# Case study: a nanobody against a DUF3024 domain-containing protein

The target is a DUF3024 domain-containing protein from *Acidiferrobacter*; the sequence shown may be one domain of it.

Target sequence: MNDLVAPPIHPNDVDRRRILRLLKNRRRYRYVTPTVLPGPEGYIVRSPCCSRTVDSAGGVIDVAWLRFRSGHNVWHLYRRDHITDAWVIQSAQPSLAEAVAELNDDPARVYWA

Starting nanobody, the first parent, with residues numbered sequentially along the chain: QVQLQESGGGLVQAGGSLRLSCAASGNILGIIGMGWYRQAPGKEREFVAGIEPLGFTDYADSVKGRFTISRDNAKNTVYLQMNSLKPEDTAVYYCAVVKLVLTGDPHLEYYWGQGTQVTVSS

The predicted pose of the binder on its target:
């Protein structure tokens, strides 16, 4: 007997593709092609590494986790701390577009490294 | 491994108060949240309260206004202040911490304490 379970709002393929499109508006590193994967309650952004200090081999690094918090109706934006290899919350934004805009602008230089 | 040690449970009269504590030790890097769940006999484990590093807190509707979660970052310890206790709050209370794990499909992994009994008599 299966109970009916409403699917989570995020991740979904429509918003995953929307994030990919919005990432084209990055301020830096426009010559690499990032990927967007489904993740818990949201999306994980990965990119070919552009920094020798993070990955000298030039492999793919985790850049950000965009997590929708349905209880607060906000987006949490996490960065990957490549020294400690931990996910660190960086901000909360009222919309997906605003979260991606912060990721694109990266004013503190903490996402794309 | 993350290790969680709960304390503060017990027997209390309805309307009374208890304060639960949970200390995290061991591999605590990358914890993205800490909180409390509870399980009453014959029922599924349910969320009670959670706290995240930017100070965001969340509560189950049944406990809002009565329970307060707080965190001492220096001690890696989370607290649950439980006021105005009701018999329906009777349960085993479990501390939990959460990490994002990337092996395989990205997923949240929960690490659980052994639980502490809270019994509220009428």
């Amino acid at each position: 007997m299966n109970d009916l379970v409403a699917p989570p709002i995020h991740p979904n393929d429509v918003d995953r593709r929307r994030i990919l499109r919005l990432l084209k508006n990055r301020r830096r590193y426009r010559y690499v092609t990032p990927t967007v994967l489904p993740g818990p309650e949201g999306y994980i952004v990965r990119s070919p590494c552009c920094s020798r200090t993070v990955d000298s081999a030039g492999g793919v690094i985790d850049v950000a986790w965009l997590r929708f918090r349905s209880g607060h109706n906000v987006w949490h934006l996490y960065r990957r701390d490549h020294i400690t290899d931990a996910w660190v919350i960086q901000s909360a934004q009222p919309s997906l577009a605003e979260a991606v805009a912060e990721l694109n602008d990266d004013p503190a230089r903490v996402y794309w490294a | 491994q993350v290790q969680l040690q709960e304390s503060g449970g017990g027997l209390v009269q309805a309307g009374g108060s208890l304060r639960l504590s949970c200390a995290a030790s061991g591999n605590i890097l990358g914890i993205i949240g800490m909180g409390w769940y509870r399980q009453a006999p014959g029922k599924e484990r349910e969320f009670v309260a959670g706290i995240e590093p930017l100070g965001f807190t969340d509560y189950a509707d049944s406990v809002k206004g009565r329970f307060t979660i707080s965190r001492d970052n220096a001690k890696n310890t989370v607290y649950l202040q439980m006021n105005s206790l009701k018999p329906e709050d009777t349960a085993v209370y479990y501390c939990a911490v959460v990490k994002l794990v990337l092996t395989g499909d990205p997923h949240l992994e929960y690490y659980w304490g052994q639980g502490t009994q809270v019994t509220v008599s009428s």

Every structure and every binding outcome described here was computed by a structure prediction model; none was measured in an assay.

## The end of CDR2

The first variant carried a single mutation in CDR2 of the nanobody, Asp58Leu. It was predicted to bind much more weakly than the parent, which was kept. In the parent, Asp58 made only a slight contact with the target's His72, too little to account for so large a drop. The variant could not be placed on the target with confidence, so no new contacts can be read for Leu58. One plausible reason is the loss of a negative charge near a basic stretch of the target that includes Arg67 and Arg69.

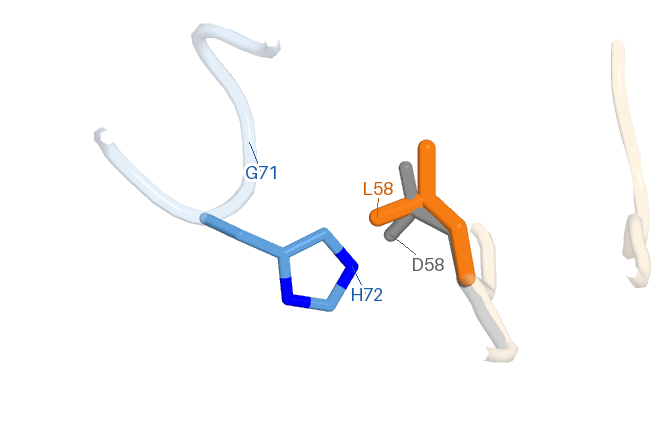
Asp58Leu laid onto the parent's pose, near target residues Gly71 and His72; the old side chain is gray, the new one orange and the target's residues blue. Throughout, dashed lines are the polar contacts of just the one model drawn; the text goes by what most predictions agree on, which may be fewer bonds.

## The far end of CDR3

Two CDR3 mutations came together in the next variant: Pro106Thr and Leu108Phe. The pair fell far behind the parent in the prediction and was not carried forward. Pro106 had rested against the target's Ile44, and Leu108 against Pro40 and Trp65. With both replaced, the model settled on no reliable pose. Threonine is more polar than proline and phenylalanine bulkier than leucine, so either change may have disturbed this nonpolar contact; the pair does not show which mattered.

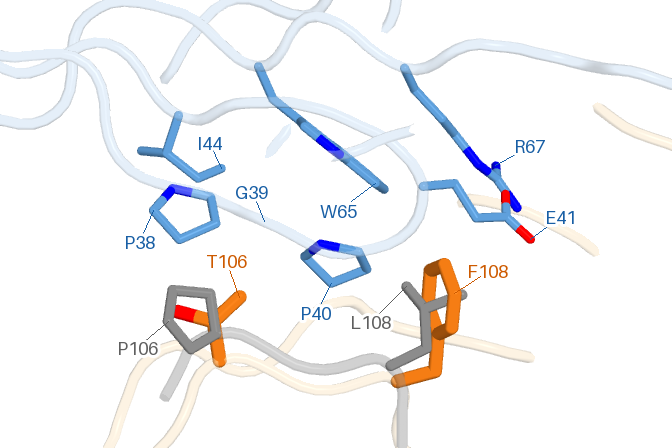
Pro106Thr and Leu108Phe, with target residues Pro38, Gly39, Pro40, Glu41, Ile44, Trp65 and Arg67.

## CDR1 and the middle of CDR2

The following variant combined Ile32Val in CDR1 with Phe56Tyr in CDR2. It was predicted to bind more tightly than the parent, and both mutations were carried forward. Val32 kept the contacts of Ile32, against the target's Trp65 and Tyr78. Position 56 changed more: Phe56 had packed against His76 and Ala92, whereas Tyr56 lay against His72, Val74 and His76. Nearby, the binder's Glu52 also gained packing against Arg69. Tyrosine keeps the aromatic ring and adds a polar hydroxyl, which may suit a surface containing two histidines, although the credit cannot be divided between the two mutations.

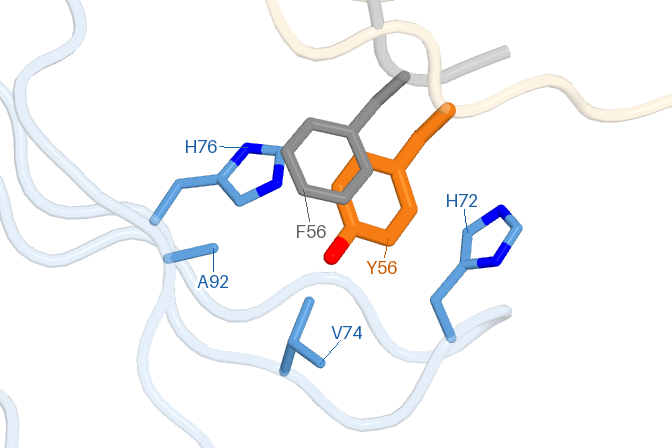
Phe56Tyr, with target residues His72, Val74, His76 and Ala92.

The new parent was then given Glu52Pro in CDR2 and Leu102Phe in CDR3. This variant underperformed in silico, and the parent stayed in place. Glu52 had formed a salt bridge with the target's Arg69 and packed against both Arg69 and His76, while Leu102 had packed against Trp87. In the variant the whole binder sat differently: Pro52 lay against Asn12 and Val14, and Phe102 found no lasting partner on the target. Proline has no charge with which to answer Arg69, which may be part of the reason, but the shifted pose and the paired mutations leave the cause open.

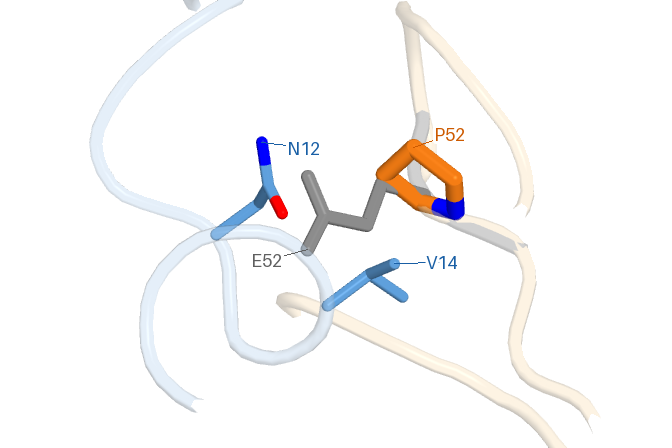
Glu52Pro, with the old binder laid onto the new pose, near target residues Asn12 and Val14.

Position 52 was changed again, this time alone, by Glu52Asp. The variant came out ahead in the prediction and became the parent. Asp52 gave up the packing that Glu52 had made against Arg69 and His76 but kept the salt bridge with Arg69. Other contacts appeared around it: the backbone of Val32 formed a hydrogen bond to the target's Arg67, Leu54 packed against His76, and Asp58 formed a salt bridge with Arg69. Aspartate carries the same charge on a shorter side chain, so it may have let neighboring residues sit closer. As the only mutation, it can be given credit for the predicted gain.

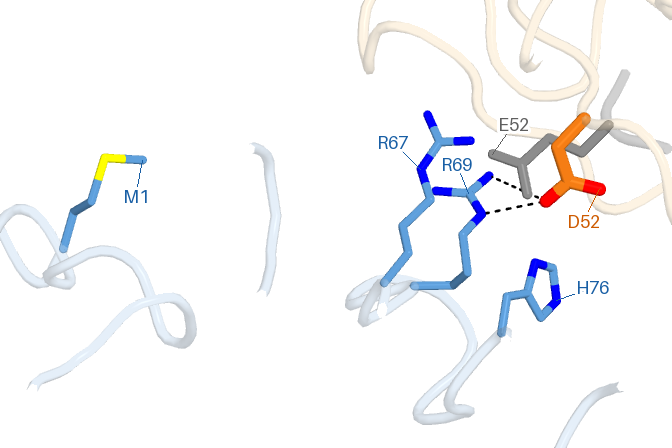
Glu52Asp, with target residues Met1, Arg67, Arg69 and His76.

## The center of CDR3

In CDR3, Leu100Glu was the sole mutation of the next variant. Predicted binding weakened greatly, and the parent was retained. Leu100 had packed against the target's Pro40, Trp65 and Trp87, a largely nonpolar setting. The variant had no trustworthy pose, so the fate of Glu100 is unknown. The likely difficulty is that a charged side chain would have to give up water here without an evident partner of opposite charge.

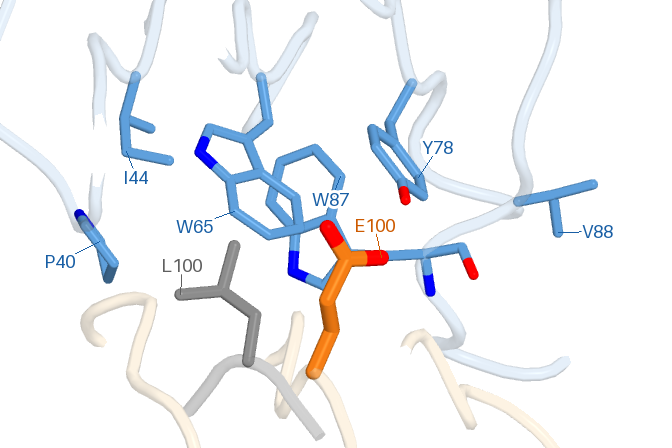
Leu100Glu laid onto the parent's pose, near target residues Pro40, Ile44, Trp65, Tyr78, Trp87 and Val88.

Another CDR3 variant joined Val98Thr to Leu102Met. It outperformed the parent in silico, and both mutations were carried forward. Neither Val98 nor Thr98 held a lasting contact with the target. Leu102 had packed against Asp62 and Trp87; Met102 kept both and added Ile44. Methionine's longer, flexible side chain may explain the wider reach. The visible change is at position 102, but without the single mutations a contribution from Thr98 cannot be excluded.

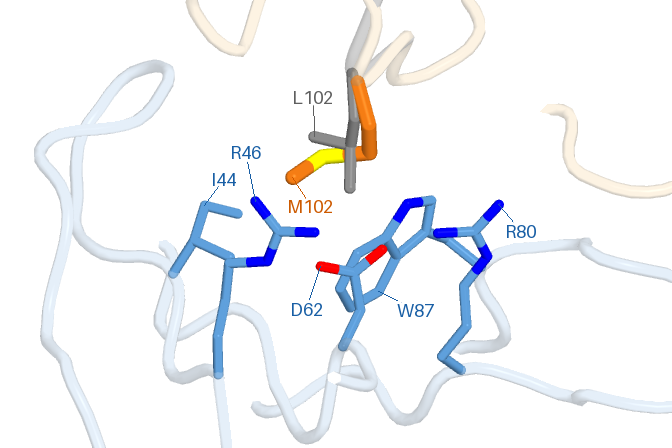
Leu102Met, with target residues Ile44, Arg46, Asp62, Arg80 and Trp87.

## Asp58 beside Arg69

With Asp58 now in a salt bridge to the target's Arg69, the next variant tested Asp58Ile. It was predicted to bind far more weakly, and the parent remained. No confident placement emerged for the variant. Isoleucine is uncharged and cannot replace the salt bridge, which offers a simple, if unproven, explanation.

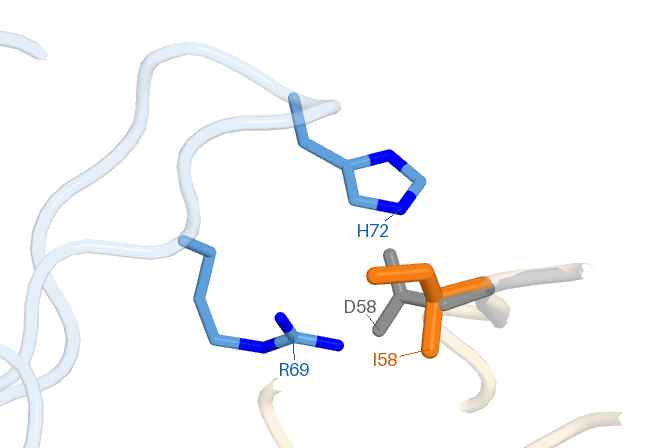
Asp58Ile laid onto the parent's pose, near target residues Arg69 and His72.

Asp58Pro followed at the same position. It too came out far behind in the prediction, leaving the parent unchanged. Pro58 made no lasting contact with the target, and its neighbors moved. Tyr56 left Val74 and His76, packed against Arg69 and Gly71 instead, and formed a side-chain hydrogen bond to the backbone of Gly71. The backbone hydrogen bond from Thr57 to His72 was lost. Proline lacks the negative charge, and its rigid ring may also have altered the loop.

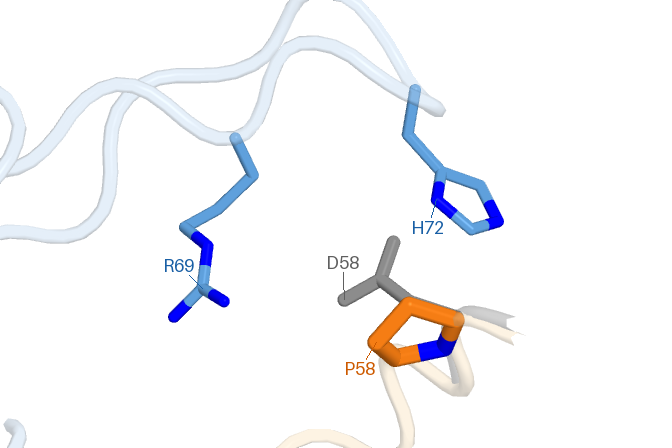
Asp58Pro, with target residues Arg69 and His72.

## CDR3 against the target's nonpolar surface

Leu100Tyr and Pro106Lys, both in CDR3, made up the next variant. The model predicted much weaker binding, so the parent was kept. The contacts of Tyr100 looked sound: it stayed against Pro40, Trp65 and Trp87 and added Ile44. Lys106, by contrast, lost the contact of Pro106 with Ile44 and came close to the target's Arg46, which has the same charge. Elsewhere, Met102 exchanged Ile44 for Arg80, while Asp52 gained packing against His76 and Tyr56 against Ala92. Repulsion between Lys106 and Arg46 is a reasonable suspect, though the pair does not clear Tyr100.

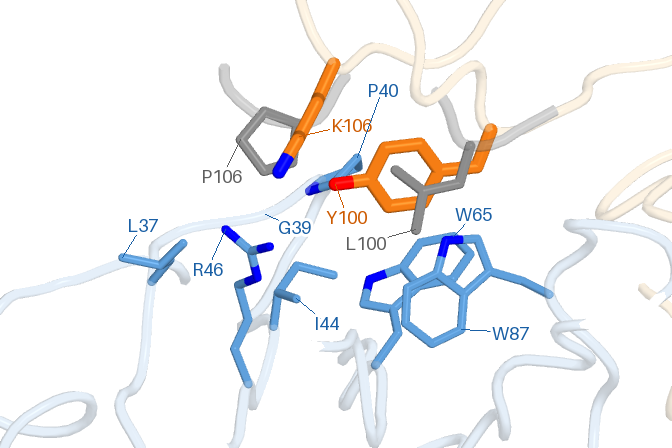
Leu100Tyr and Pro106Lys, with target residues Leu37, Gly39, Pro40, Ile44, Arg46, Trp65 and Trp87.

## CDR1 and CDR2 side by side

The next variant paired Val32Arg in CDR1 with Thr57Met in CDR2. It was predicted to bind much more weakly than the parent, which stayed in place. Val32 had packed against Trp65 and Tyr78, with its backbone hydrogen-bonded to Arg67; Thr57 had offered a backbone hydrogen bond to His72. The variant gave no dependable pose. Arginine is a large, charged substitute for a small nonpolar side chain, and it would sit near another arginine, but the effect of Met57 cannot be separated.

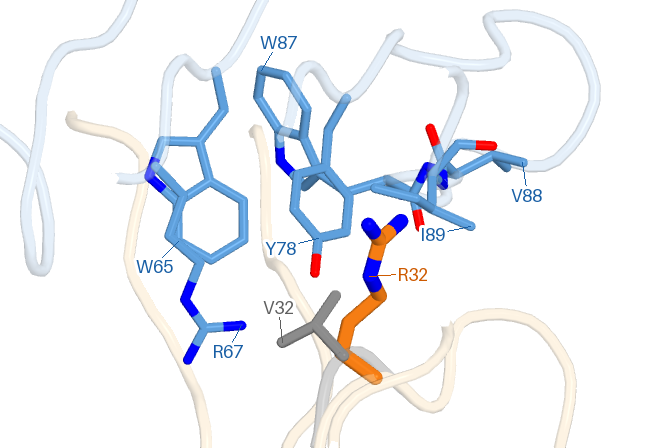
Val32Arg laid onto the parent's pose, near target residues Trp65, Arg67, Tyr78, Trp87, Val88 and Ile89.

Gly30Leu in CDR1 and Tyr56Asn in CDR2 were then tested together. The variant lagged far behind the parent in silico and was set aside. Gly30 had lain at the edge of the contact, just reaching Ala86 and Trp87, while Tyr56 had packed against His72, Val74 and His76. Again the model found no reliable placement. Asparagine lacks the aromatic ring of tyrosine, and leucine adds bulk where there had been none; either might be responsible.

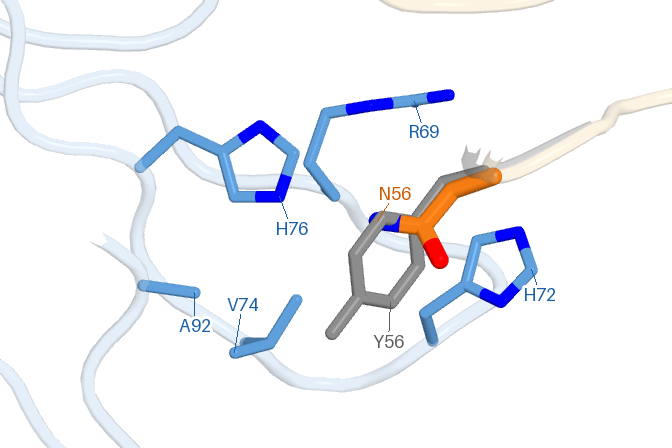
Tyr56Asn laid onto the parent's pose, near target residues Arg69, His72, Val74, His76 and Ala92.

Two neighbors in CDR2 changed next, through Pro53Asp and Leu54Lys. Predicted binding was much weaker, and the parent was retained. Pro53 had packed against Ile89, and Leu54 against His76, Ile89 and Ala92. The variant's pose was too uncertain to show where the new side chains went. Both mutations put charge where the parent had nonpolar contacts, a probable but undivided cause.

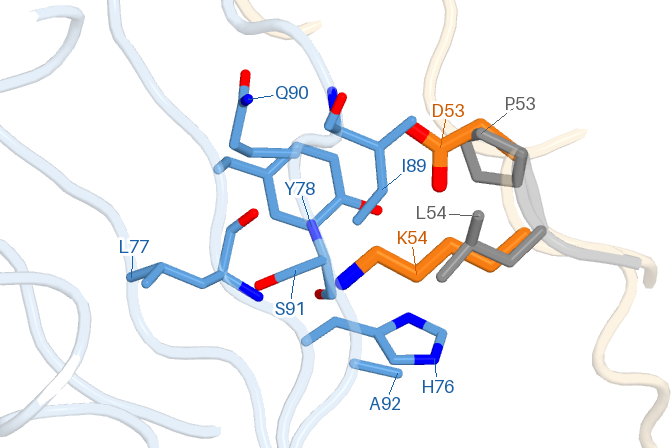
Pro53Asp and Leu54Lys laid onto the parent's pose, near target residues His76, Leu77, Tyr78, Ile89, Gln90, Ser91 and Ala92.

Leu54Val examined one of those positions alone. The variant was predicted to bind more weakly, and the parent was kept. Val54 still packed against His76 and Ile89 but no longer against Ala92. The shorter side chain probably fills this nonpolar site less completely.

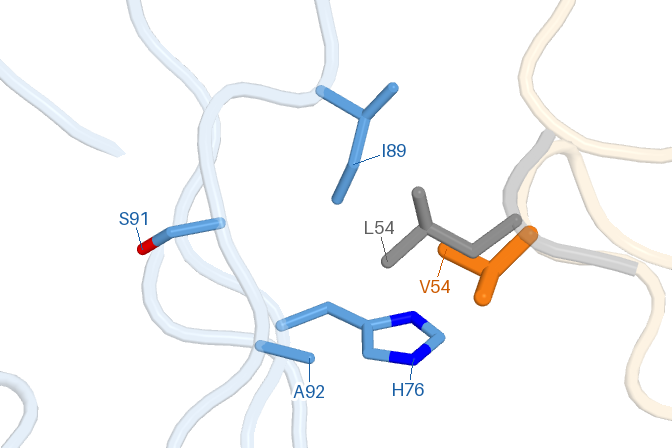
Leu54Val, with target residues His76, Ile89, Ser91 and Ala92.

In CDR1, Leu29Val was the next single mutation. It was predicted to bind about as tightly as the parent, which was not replaced. Leu29 had packed against Thr84; Val29 made only light contact with Thr84 and Ala86. This edge of the interface may therefore contribute little to the predicted binding.

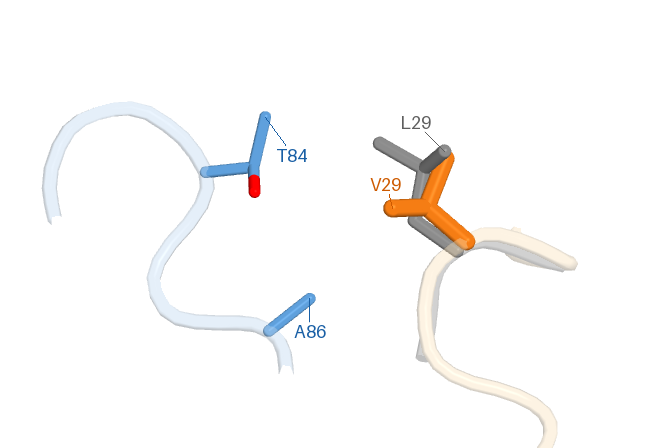
Leu29Val, with target residues Thr84 and Ala86.

A further variant combined Val32Asp in CDR1 with Tyr56Met in CDR2. It came out far behind in the prediction, and the parent stood. Asp32 formed a salt bridge with Arg67 and a hydrogen bond to Tyr78, against which it also packed, but the contact with Trp65 and the backbone hydrogen bond to Arg67 were gone. Met56 touched Arg69 and His72 and lost Val74 and His76. Asp58 gained a hydrogen bond to His72, while Leu54 lost Ala92. The new polar contacts apparently did not make up for the lost packing, though the two mutations cannot be judged separately.

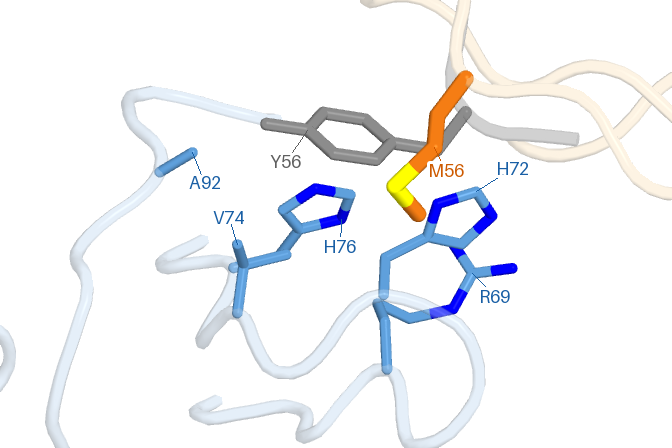
Tyr56Met, with target residues Arg69, His72, Val74, His76 and Ala92.

## The resulting interface

The best design overall was the parent that remained, carrying Ile32Val, Glu52Asp, Phe56Tyr, Val98Thr and Leu102Met. It is predicted to bind far more tightly than the starting nanobody, with a confident computed interface.

Final nanobody: QVQLQESGGGLVQAGGSLRLSCAASGNILGIVGMGWYRQAPGKEREFVAGIDPLGYTDYADSVKGRFTISRDNAKNTVYLQMNSLKPEDTAVYYCAVTKLVMTGDPHLEYYWGQGTQVTVSS

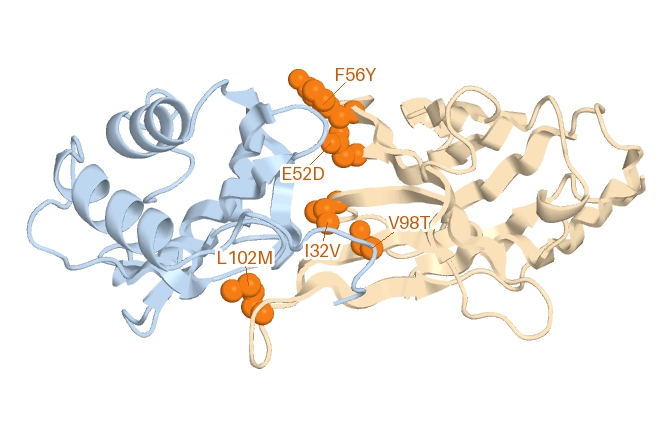
The whole final complex, with the target in pale blue, the binder in pale orange and the side chains that differ from the start as orange spheres.

## What this target wants from a binder

The predictions favor negative charge facing Arg69. Aspartate is the clear preference at binder position 58, where leucine, isoleucine and proline each failed alone, and it surpassed glutamate at position 52.

Around Trp65, Trp87, Pro40 and Ile44, they favor nonpolar CDR3 side chains. Leu100 should not become glutamate; tyrosine there remains unresolved. Met102 looks suitable, while Pro106 and Leu108 are best kept, with the caution that their replacements were tested only in pairs. A positive charge at position 106 risks meeting Arg46.

At position 32, a small nonpolar residue suits Trp65 and Tyr78; both charged replacements accompanied large predicted losses, always with a second mutation present. Tyr56 appears well matched to His72, Val74 and His76, again on paired evidence. Leu54 fills its site better than valine, and charge at positions 53 and 54 is best avoided. Position 29 seems more tolerant, since leucine and valine were predicted to perform alike.